Q: The target is a HicB-like antitoxin domain-containing protein from Cyanobacteriota: MKIKAIIWEEDGVWCGSVPALPGCHTWGESYEHLLEMLKDAVQGWLEVASQQEEIEPEKQLIELSL

The starting antibody Fv, with heavy (HC) and light (LC) chains each numbered sequentially, is: VH: QVQLVQSGAEVKKPGASVKVSCKASGYTFTRSAIHWVRQAPGQGLEWIGYILPSNGKTYYNQKFKNRVTMTRDTSTSTAYMELSRLRSEDTAVYYCARFRYYFSEGFSITDIWGQGTTLTVSS VL: DIQMTQSPSSLSASVGDRVTITCKASQSLKLMGNYLLNWYQQKPGKAPKLLIYAASFLASGVPSRFSGSGSGTDFTLTISPVQAEDFATYYCQQYLTSPRTFGAGTKLELK

Folding the sequences together gives this model.
């Protein structure tokens, strides 16, 4: 599965953001370092998001194995 | 029950080497960097570097670059830090840790730290 | 390297007090609209515990009596009210650049 990221430099630091995942931002000291940090950030974001769930009383929370 | 469990205390003579292990459990080992931090007795914290377990790439504090080697074994979910040419000033507690590096409003995050490994370097 | 200067080195307080610990970086810690500064708590014989990340966000499970503020180079950790379990050493840490550097620590002692 592929996900899009926006990358740029700020004062010699490589920055990245994943627009599909709000607030998923990271940085690296090189382009290659940033790419690795972005992969880590996406996985960390998804892990944290899966632990923060609120549901309405008439709805159910279930887990799916894919 | 995410945890990092480190190897036991070590006593070494100057000039020797030490290899500390850090076994991860409760999460996917290859998804997150493992950092190493040390603390000399009665002193503050000093960052040593980190390893990316997915590909084995390492990033070291320049102070340690010629003496530190970080490795990992993905089959056992274990990170290693080896420090060579030990000196008495290397006496410290050595921690491994999993840090998170992203800015996410609305999500609470925390770090996971190992229990520490005491290294004593003495004649 | 980014130098982190923490003050005071120690302070005494009673349960119920408001305490403030400061941390100054040798250069701005701003990146992407955030300040890359953590606060840690450490009790004797224990690993550090993350309290505050990105200067002002509470880490998971940290009580709201801890707060972080500041911008640029100047940052503050506030504990109000101090509880018995808060007597510990506190460290700031920048994570903008390698090497990641910590302040020298502030020991909070029971008065």
């Amino acid at each position: 599965m592929k996900i899009k990221a926006i990358i740029w430099e700020e004062d010699g630091v490589w920055c990245g953001s994943v627009p599909a995942l709000p607030g998923c931002h990271t940085w690296g000291e090189s382009y290659e370092h940033l790419l690795e940090m972005l992969k880590d950030a996406v996985q960390g974001w998804l892990e944290v998001a899966s632990q923060q769930e609120e549901i309405e009383p008439e709805k159910q929370l279930i887990e799916l194995s894919l | 029950q995410v945890q990092l469990v480190q190897s036991g205390a070590e006593v070494k003579k100057p000039g020797a080497s030490v290899k500390v292990s850090c076994k991860a459990s409760g999460y996917t080992f290859t998804r997150s960097a493992i950092h190493w931090v040390r603390q000399a007795p009665g002193q503050g914290l000093e960052w040593i570097g980190y390893i990316l377990p997915s590909n084995g790439k390492t990033y070291y504090n320049q102070k340690f670059k010629n003496r530190v080697t970080m490795t990992r074994d993905t089959s056992t979910s274990t990170a290693y830090m080896e420090l060579s040419r030990l000196r008495s000033e290397d006496t410290a507690v050595y921690y491994c840790a999993r840090f998170r590096y992203y800015f996410s409003e609305g999500f609470s995050i925390t770090d996971i730290w190992g229990q520490g490994t005491t290294l004593t370097v003495s004649s | 390297d980014i130098q982190m200067t923490q003050s005071p080195s120690s302070l005494s307080a009673s349960v119920g007090d408001r305490v403030t610990i400061t941390c100054k970086a040798s250069q701005s810690l701003k990146l992407m609209g955030n300040y890359l500064l953590n606060w840690y708590q450490q009790k004797p014989g224990k690993a550090p515990k993350l309290l505050i990340y990105a200067a002002s966000f509470l880490a998971s499970g940290v009580p709201s009596r801890f707060s972080g503020s500041g911008s640029g180079t100047d940052f503050t950790l506030t504990i109000s009210p101090v509880q018995a379990e808060d007597f510990a050493t506190y460290y700031c840490q920048q994570y903008l650049t390698s090497p990641r550097t910590f302040g020298a620590g502030t020991k909070l002692e029971l008065k």

A: All structures and binding effects here are computed rather than measured, so they may be mistaken.

Q: What does HC Arg31 to Asn, in CDR-H1, do?

A: Predicted binding is improved. The starting antibody has no reliable placement on the target, whereas this variant settles with HC Asn31 against target Gln43. A short, neutral side chain may fit here better than a long, charged one. This becomes the working design.

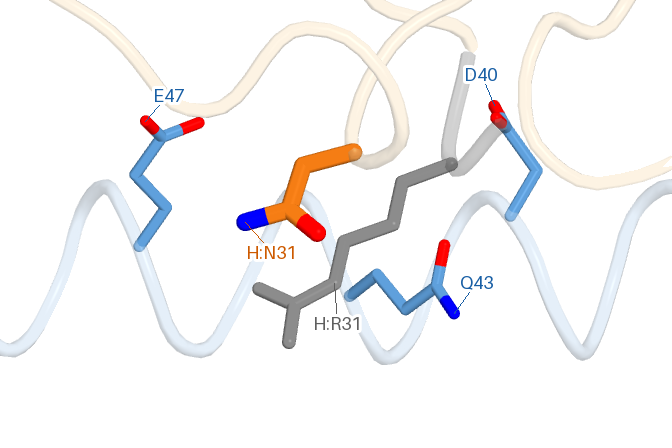
HC Arg31 to Asn, with the old side chain gray, the new one orange, and target Asp40, Gln43 and Glu47 blue. In every panel, a dashed line is a polar contact in that particular model; the discussion ignores those that don't recur across predictions.

Q: And HC Tyr101 to Asn, in CDR-H3?

A: Predicted binding is essentially unchanged. Tyrosine rests on target Met37. Asparagine keeps that contact, touches target Trp27 and hydrogen-bonds to its backbone, while its own backbone bonds to target Thr26. The new bonds may only repay the cost of shedding water. The mutation is not kept.

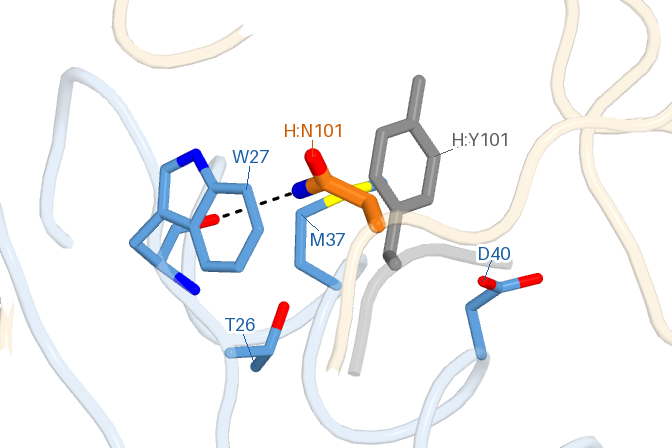
HC Tyr101 to Asn beside target Thr26, Trp27, Met37 and Asp40.

Q: What about HC Leu52 to Tyr in CDR-H2, with HC Phe103 to Trp in CDR-H3?

A: Computed binding goes down. In the working design, HC Leu52 lies against target Met37 and Asp40, and HC Phe103 against target His25 and Trp27. The variant cannot be placed with confidence. Either new side chain might fit its site poorly, and neither is retained.

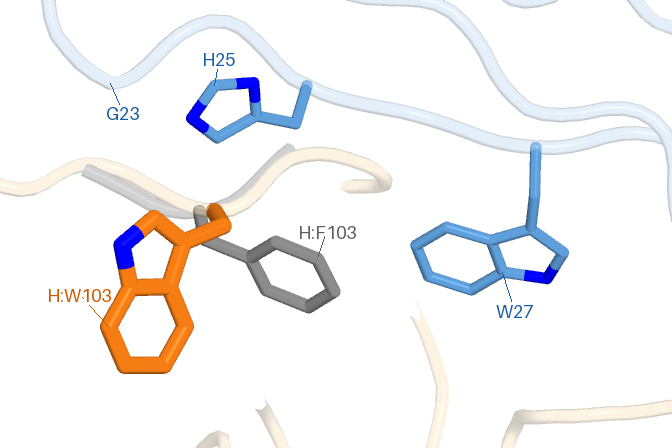
HC Phe103 to Trp near target Gly23, His25 and Trp27.

Q: How about HC Phe107 to Gly in CDR-H3, plus LC Tyr95 to Phe in CDR-L3?

A: Predicted binding is much weaker, with no dependable pose, so both are dropped. Glycine removes a ring that covers target Trp45, Val48, Ala49 and Gln52, while LC Tyr95, against target Trp27, loses only a hydroxyl. Uncovering that largely hydrophobic helical patch seems the likelier cause, though neither mutation is isolated.

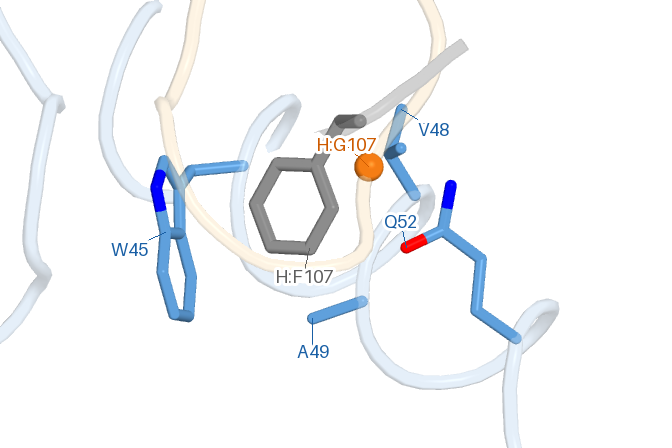
HC Phe107 to Gly, overlaid on the earlier pose, with target Trp45, Val48, Ala49 and Gln52.

Q: What happens with HC Asn31 back to Arg, LC Leu36 to Tyr and LC Thr97 to Arg?

A: This variant is less likely to bind, by the model, and is set aside. Beforehand, HC Asn31 meets target Gln43, LC Leu36 in CDR-L1 meets target Trp27, and LC Thr97 in CDR-L3 grazes target Glu29. Afterwards the placement is uncertain. Restoring HC Arg31 probably contributes, given the first comparison.

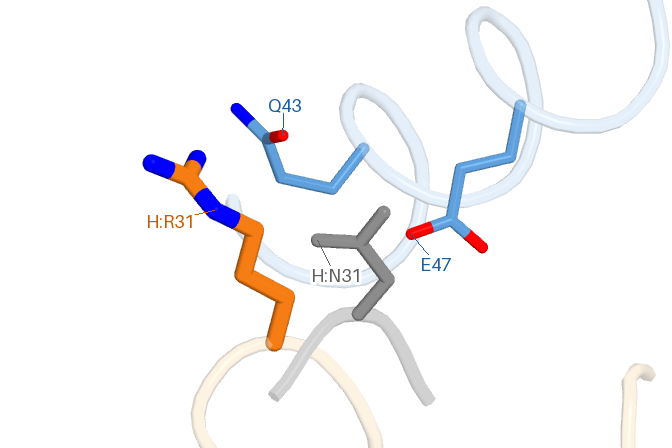
HC Asn31 to Arg near target Gln43 and Glu47.

Q: And HC Tyr59 to Asn in CDR-H2, with LC Met32 to Phe in CDR-L1?

A: Computed binding goes down sharply, and neither is kept. HC Tyr59 leans on target His33. LC Met32 nestles among target Trp8, Cys15, His25, Thr26 and Trp27, its backbone hydrogen-bonding to target Glu10. A rigid ring may not fit where flexible methionine does, but the variant has no clear pose, and losing the tyrosine could also matter.

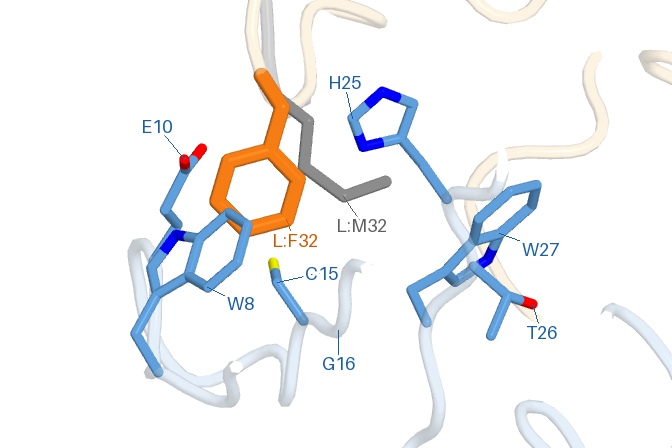
LC Met32 to Phe, overlaid on the earlier pose, among target Trp8, Glu10, Cys15, His25 and Trp27.

Q: What do HC Asn55 to Ser and LC Leu36 to Pro do?

A: They leave predicted binding about level. In CDR-H2, serine preserves asparagine's hydrogen bond to target Glu36, and in CDR-L1, proline touches target Trp27 as leucine does. Elsewhere, HC Leu52 loses target Met37, and HC Tyr102 loses its bond to target Gly44 and its contact with target Trp45, at no evident cost. The working design stays.

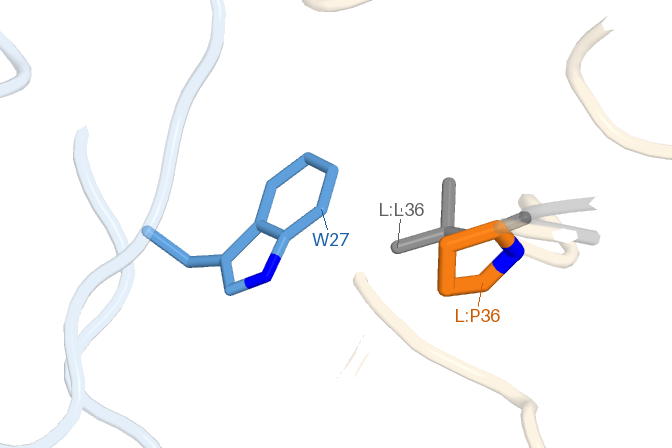
LC Leu36 to Pro beside target Trp27.

Q: How does HC Phe107 to Ser fare?

A: Predicted binding is greatly reduced, so phenylalanine stays. Small, polar serine probably cannot replace the ring over target Trp45, Val48, Ala49 and Gln52, and the variant finds no reliable placement. As a lone mutation, it points to this position as a hydrophobic anchor.

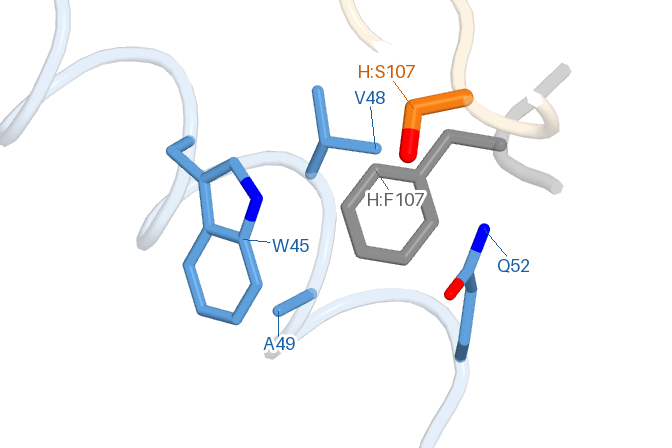
HC Phe107 to Ser near target Trp45, Val48, Ala49 and Gln52.

Q: What about two prolines in CDR-H3, HC Arg100 to Pro and HC Tyr101 to Pro?

A: Computed binding hardly moves. HC Pro100 gives up arginine's salt bridge to target Glu47, and HC Pro101 touches target Gly44 instead of Met37. The HC Ser108 backbone gains a hydrogen bond to target Gln52, while HC Leu52 loses target Met37 and HC Tyr102 its bond to target Gly44. The salt bridge appears dispensable or compensated. Neither proline is adopted.

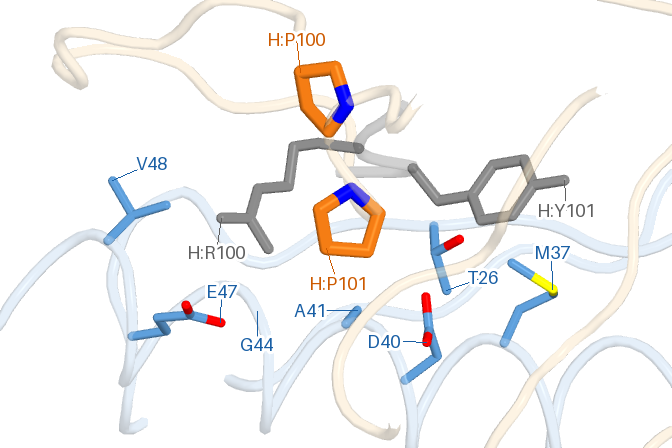
HC Arg100 to Pro and HC Tyr101 to Pro near target Met37, Gly44 and Glu47.

Q: And HC Tyr27 to Leu, HC Phe107 to Leu and LC Leu31 to Trp?

A: The variant is far less likely to bind, by the model, and is discarded, its pose uncertain. HC Tyr27 in CDR-H1 only brushes target Glu47, but LC Leu31 in CDR-L1 fits against target Glu10, Val13, Cys15 and Trp27. Tryptophan may crowd those strands, or HC Leu107 may cover the helical patch less well.

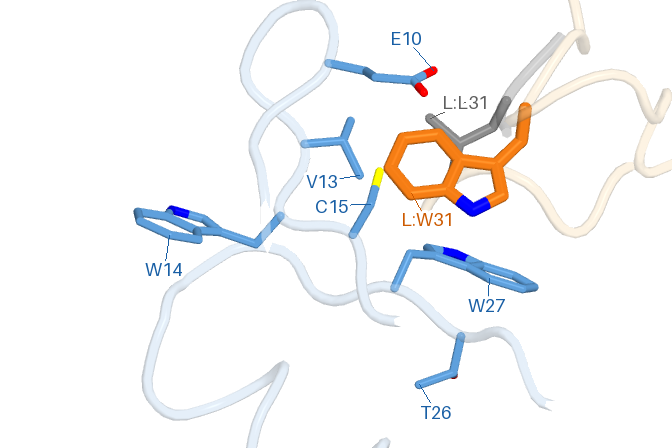
LC Leu31 to Trp, overlaid on the earlier pose, with target Glu10, Val13, Cys15 and Trp27.

Q: What comes of HC Leu52 to Phe, HC Tyr101 to Asn and HC Tyr102 to Phe?

A: Predicted binding is stronger, and all three enter the working design. HC Phe52 reaches target Glu36 as well as Met37 and Asp40. HC Asn101 stays on target Met37 and hydrogen-bonds to Asp40 and, through its backbone, Thr26. HC Phe102 still covers target Ala41, Gly44 and Trp45, without tyrosine's bond to the Gly44 backbone. HC Asn31 gains a bond to target Gln43, while HC Tyr50 leaves target Met37. Since HC Asn101 alone makes little difference, the phenylalanines or the combination probably matter.

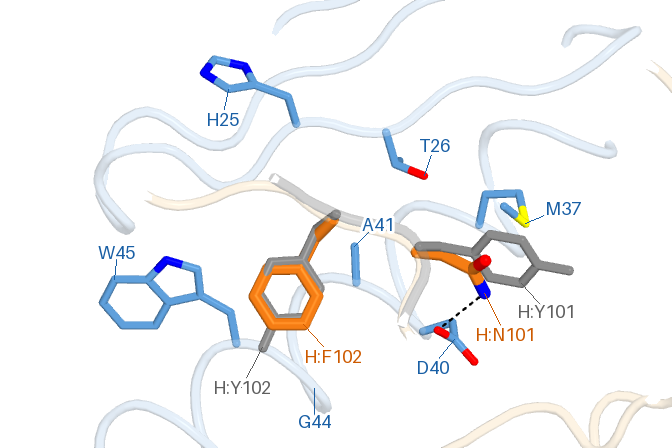
HC Tyr101 to Asn and HC Tyr102 to Phe with target Thr26, Met37, Asp40, Gly44 and Trp45.

Q: How about HC Tyr59 to His with HC Asn101 to Leu?

A: Computed binding goes down, and neither is kept. Histidine still meets target His33 and leucine target Met37, but the hydrogen bonds to target Thr26 and Asp40 disappear. Leucine may suit this partly polar site poorly, though the smaller ring at HC position 59 could also contribute.

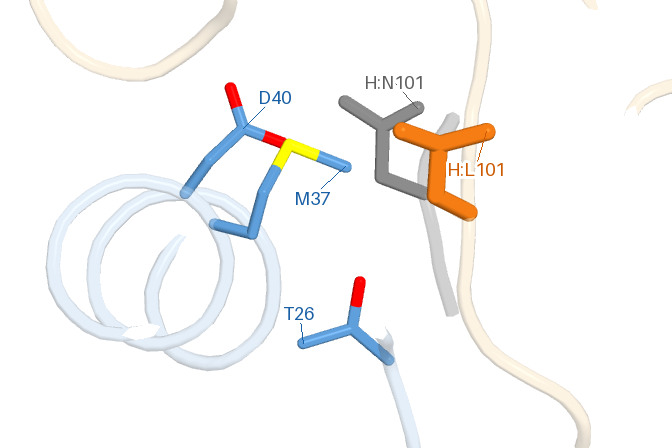
HC Asn101 to Leu beside target Thr26, Met37 and Asp40.

Q: And HC Phe102 back to Tyr, with HC Phe107 to Arg?

A: Predicted binding is reduced, so both are dropped. Tyrosine regains its bond to the target Gly44 backbone, while HC Asn101 loses its bond to target Asp40. Arginine still lies along target Trp45, Val48 and Ala49, but its charge may be costly on that nonpolar surface. These effects cannot be separated.

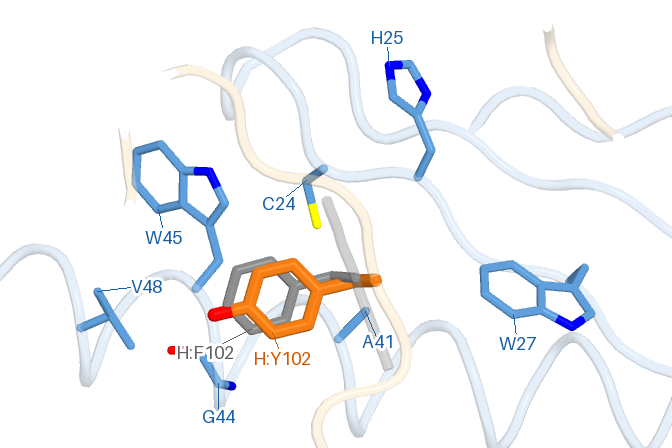
HC Phe102 to Tyr near target Ala41, Gly44 and Trp45.

Q: What does HC Phe102 to Leu do?

A: It makes predicted binding weaker. Leucine touches the same target Ala41, Gly44 and Trp45, and LC Ser98 even gains a hydrogen bond to target Glu29, so the contacts do not explain the loss. A flat ring may simply cover the helix better. Phenylalanine stays.

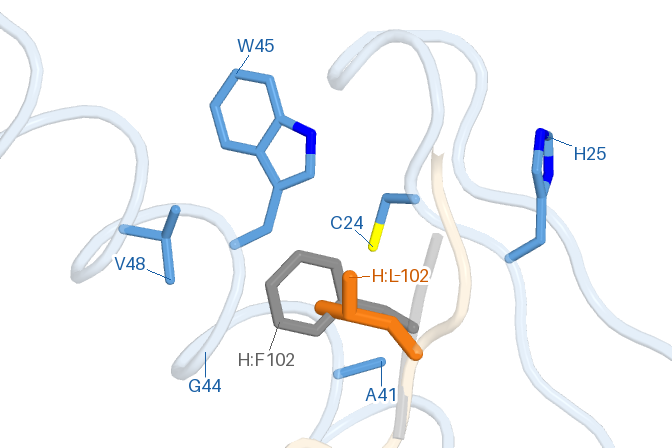
HC Phe102 to Leu near target Ala41, Gly44 and Trp45.

Q: What about LC Tyr95 to Pro and LC Arg100 to Tyr, both in CDR-L3?

A: Computed binding goes up, and both join the working design. Proline keeps the contact with target Trp27 and adds a backbone hydrogen bond to it. LC Tyr100 skims target Glu29 and His33, where arginine has no lasting contact. LC Leu96 now meets target Val13 and LC Thr97 target Glu29, although HC Asn101 loses its bond to target Asp40. Together, the mutations may reshape the loop to sit closer.

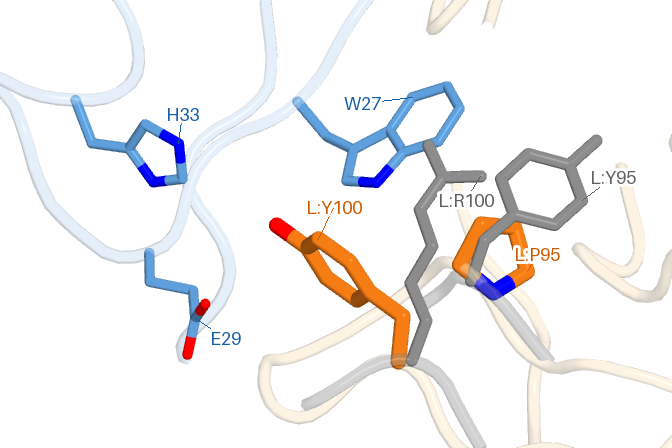
LC Tyr95 to Pro and LC Arg100 to Tyr with target Trp27, Glu29 and His33.

Q: And HC Asn31 to Thr?

A: Predicted binding is about the same. Threonine rests on target Gln43 as asparagine does, and HC Ser104 gains a hydrogen bond to the target Pro22 backbone. Either small, neutral side chain seems acceptable. Asparagine is retained.

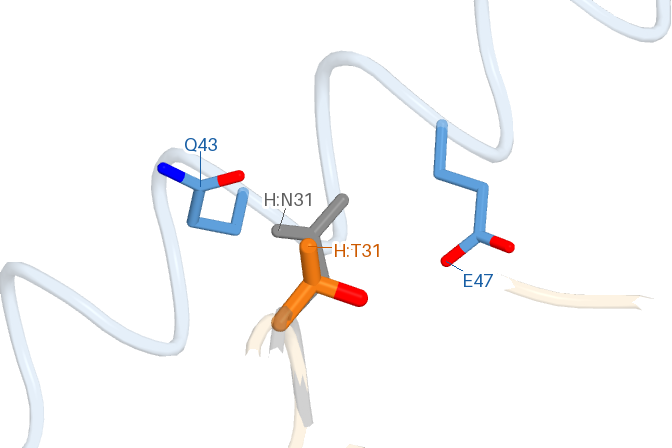
HC Asn31 to Thr near target Gln43 and Glu47.

Q: Which design is best overall?

A: It carries HC Arg31 to Asn, HC Leu52 to Phe, HC Tyr101 to Asn, HC Tyr102 to Phe, LC Tyr95 to Pro and LC Arg100 to Tyr. Predicted binding is far stronger than at the start, with moderate confidence in the interface. Its sequence is: VH: QVQLVQSGAEVKKPGASVKVSCKASGYTFTNSAIHWVRQAPGQGLEWIGYIFPSNGKTYYNQKFKNRVTMTRDTSTSTAYMELSRLRSEDTAVYYCARFRNFFSEGFSITDIWGQGTTLTVSS VL: DIQMTQSPSSLSASVGDRVTITCKASQSLKLMGNYLLNWYQQKPGKAPKLLIYAASFLASGVPSRFSGSGSGTDFTLTISPVQAEDFATYYCQQPLTSPYTFGAGTKLELK

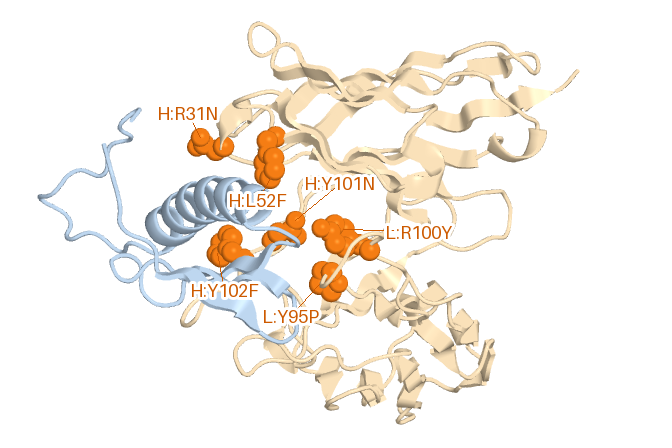
The final complex, with the target pale blue, the binder pale orange and the mutated side chains as orange spheres.

Q: What does this target want from a binder?

A: Along the target's helical face, the predictions favor nonpolar rings: HC Phe107 over target Trp45, Val48 and Ala49, HC Phe102 over target Ala41 and Gly44, and, in combination, HC Phe52 by target Met37. They favor a small, neutral side chain at HC position 31 and accommodate polar HC Asn101 beside target Thr26.

On the strands around target Trp27, they favor keeping aliphatic LC Leu31 and LC Met32, with HC Phe103 at target His25, and pairing LC Pro95 with LC Tyr100.

They disfavor arginine at HC position 31, leucine at HC position 102 and serine at HC position 107. Bulkier rings at LC positions 31, 32 and 36 or HC position 103 also look risky, though that evidence comes only from combined mutations.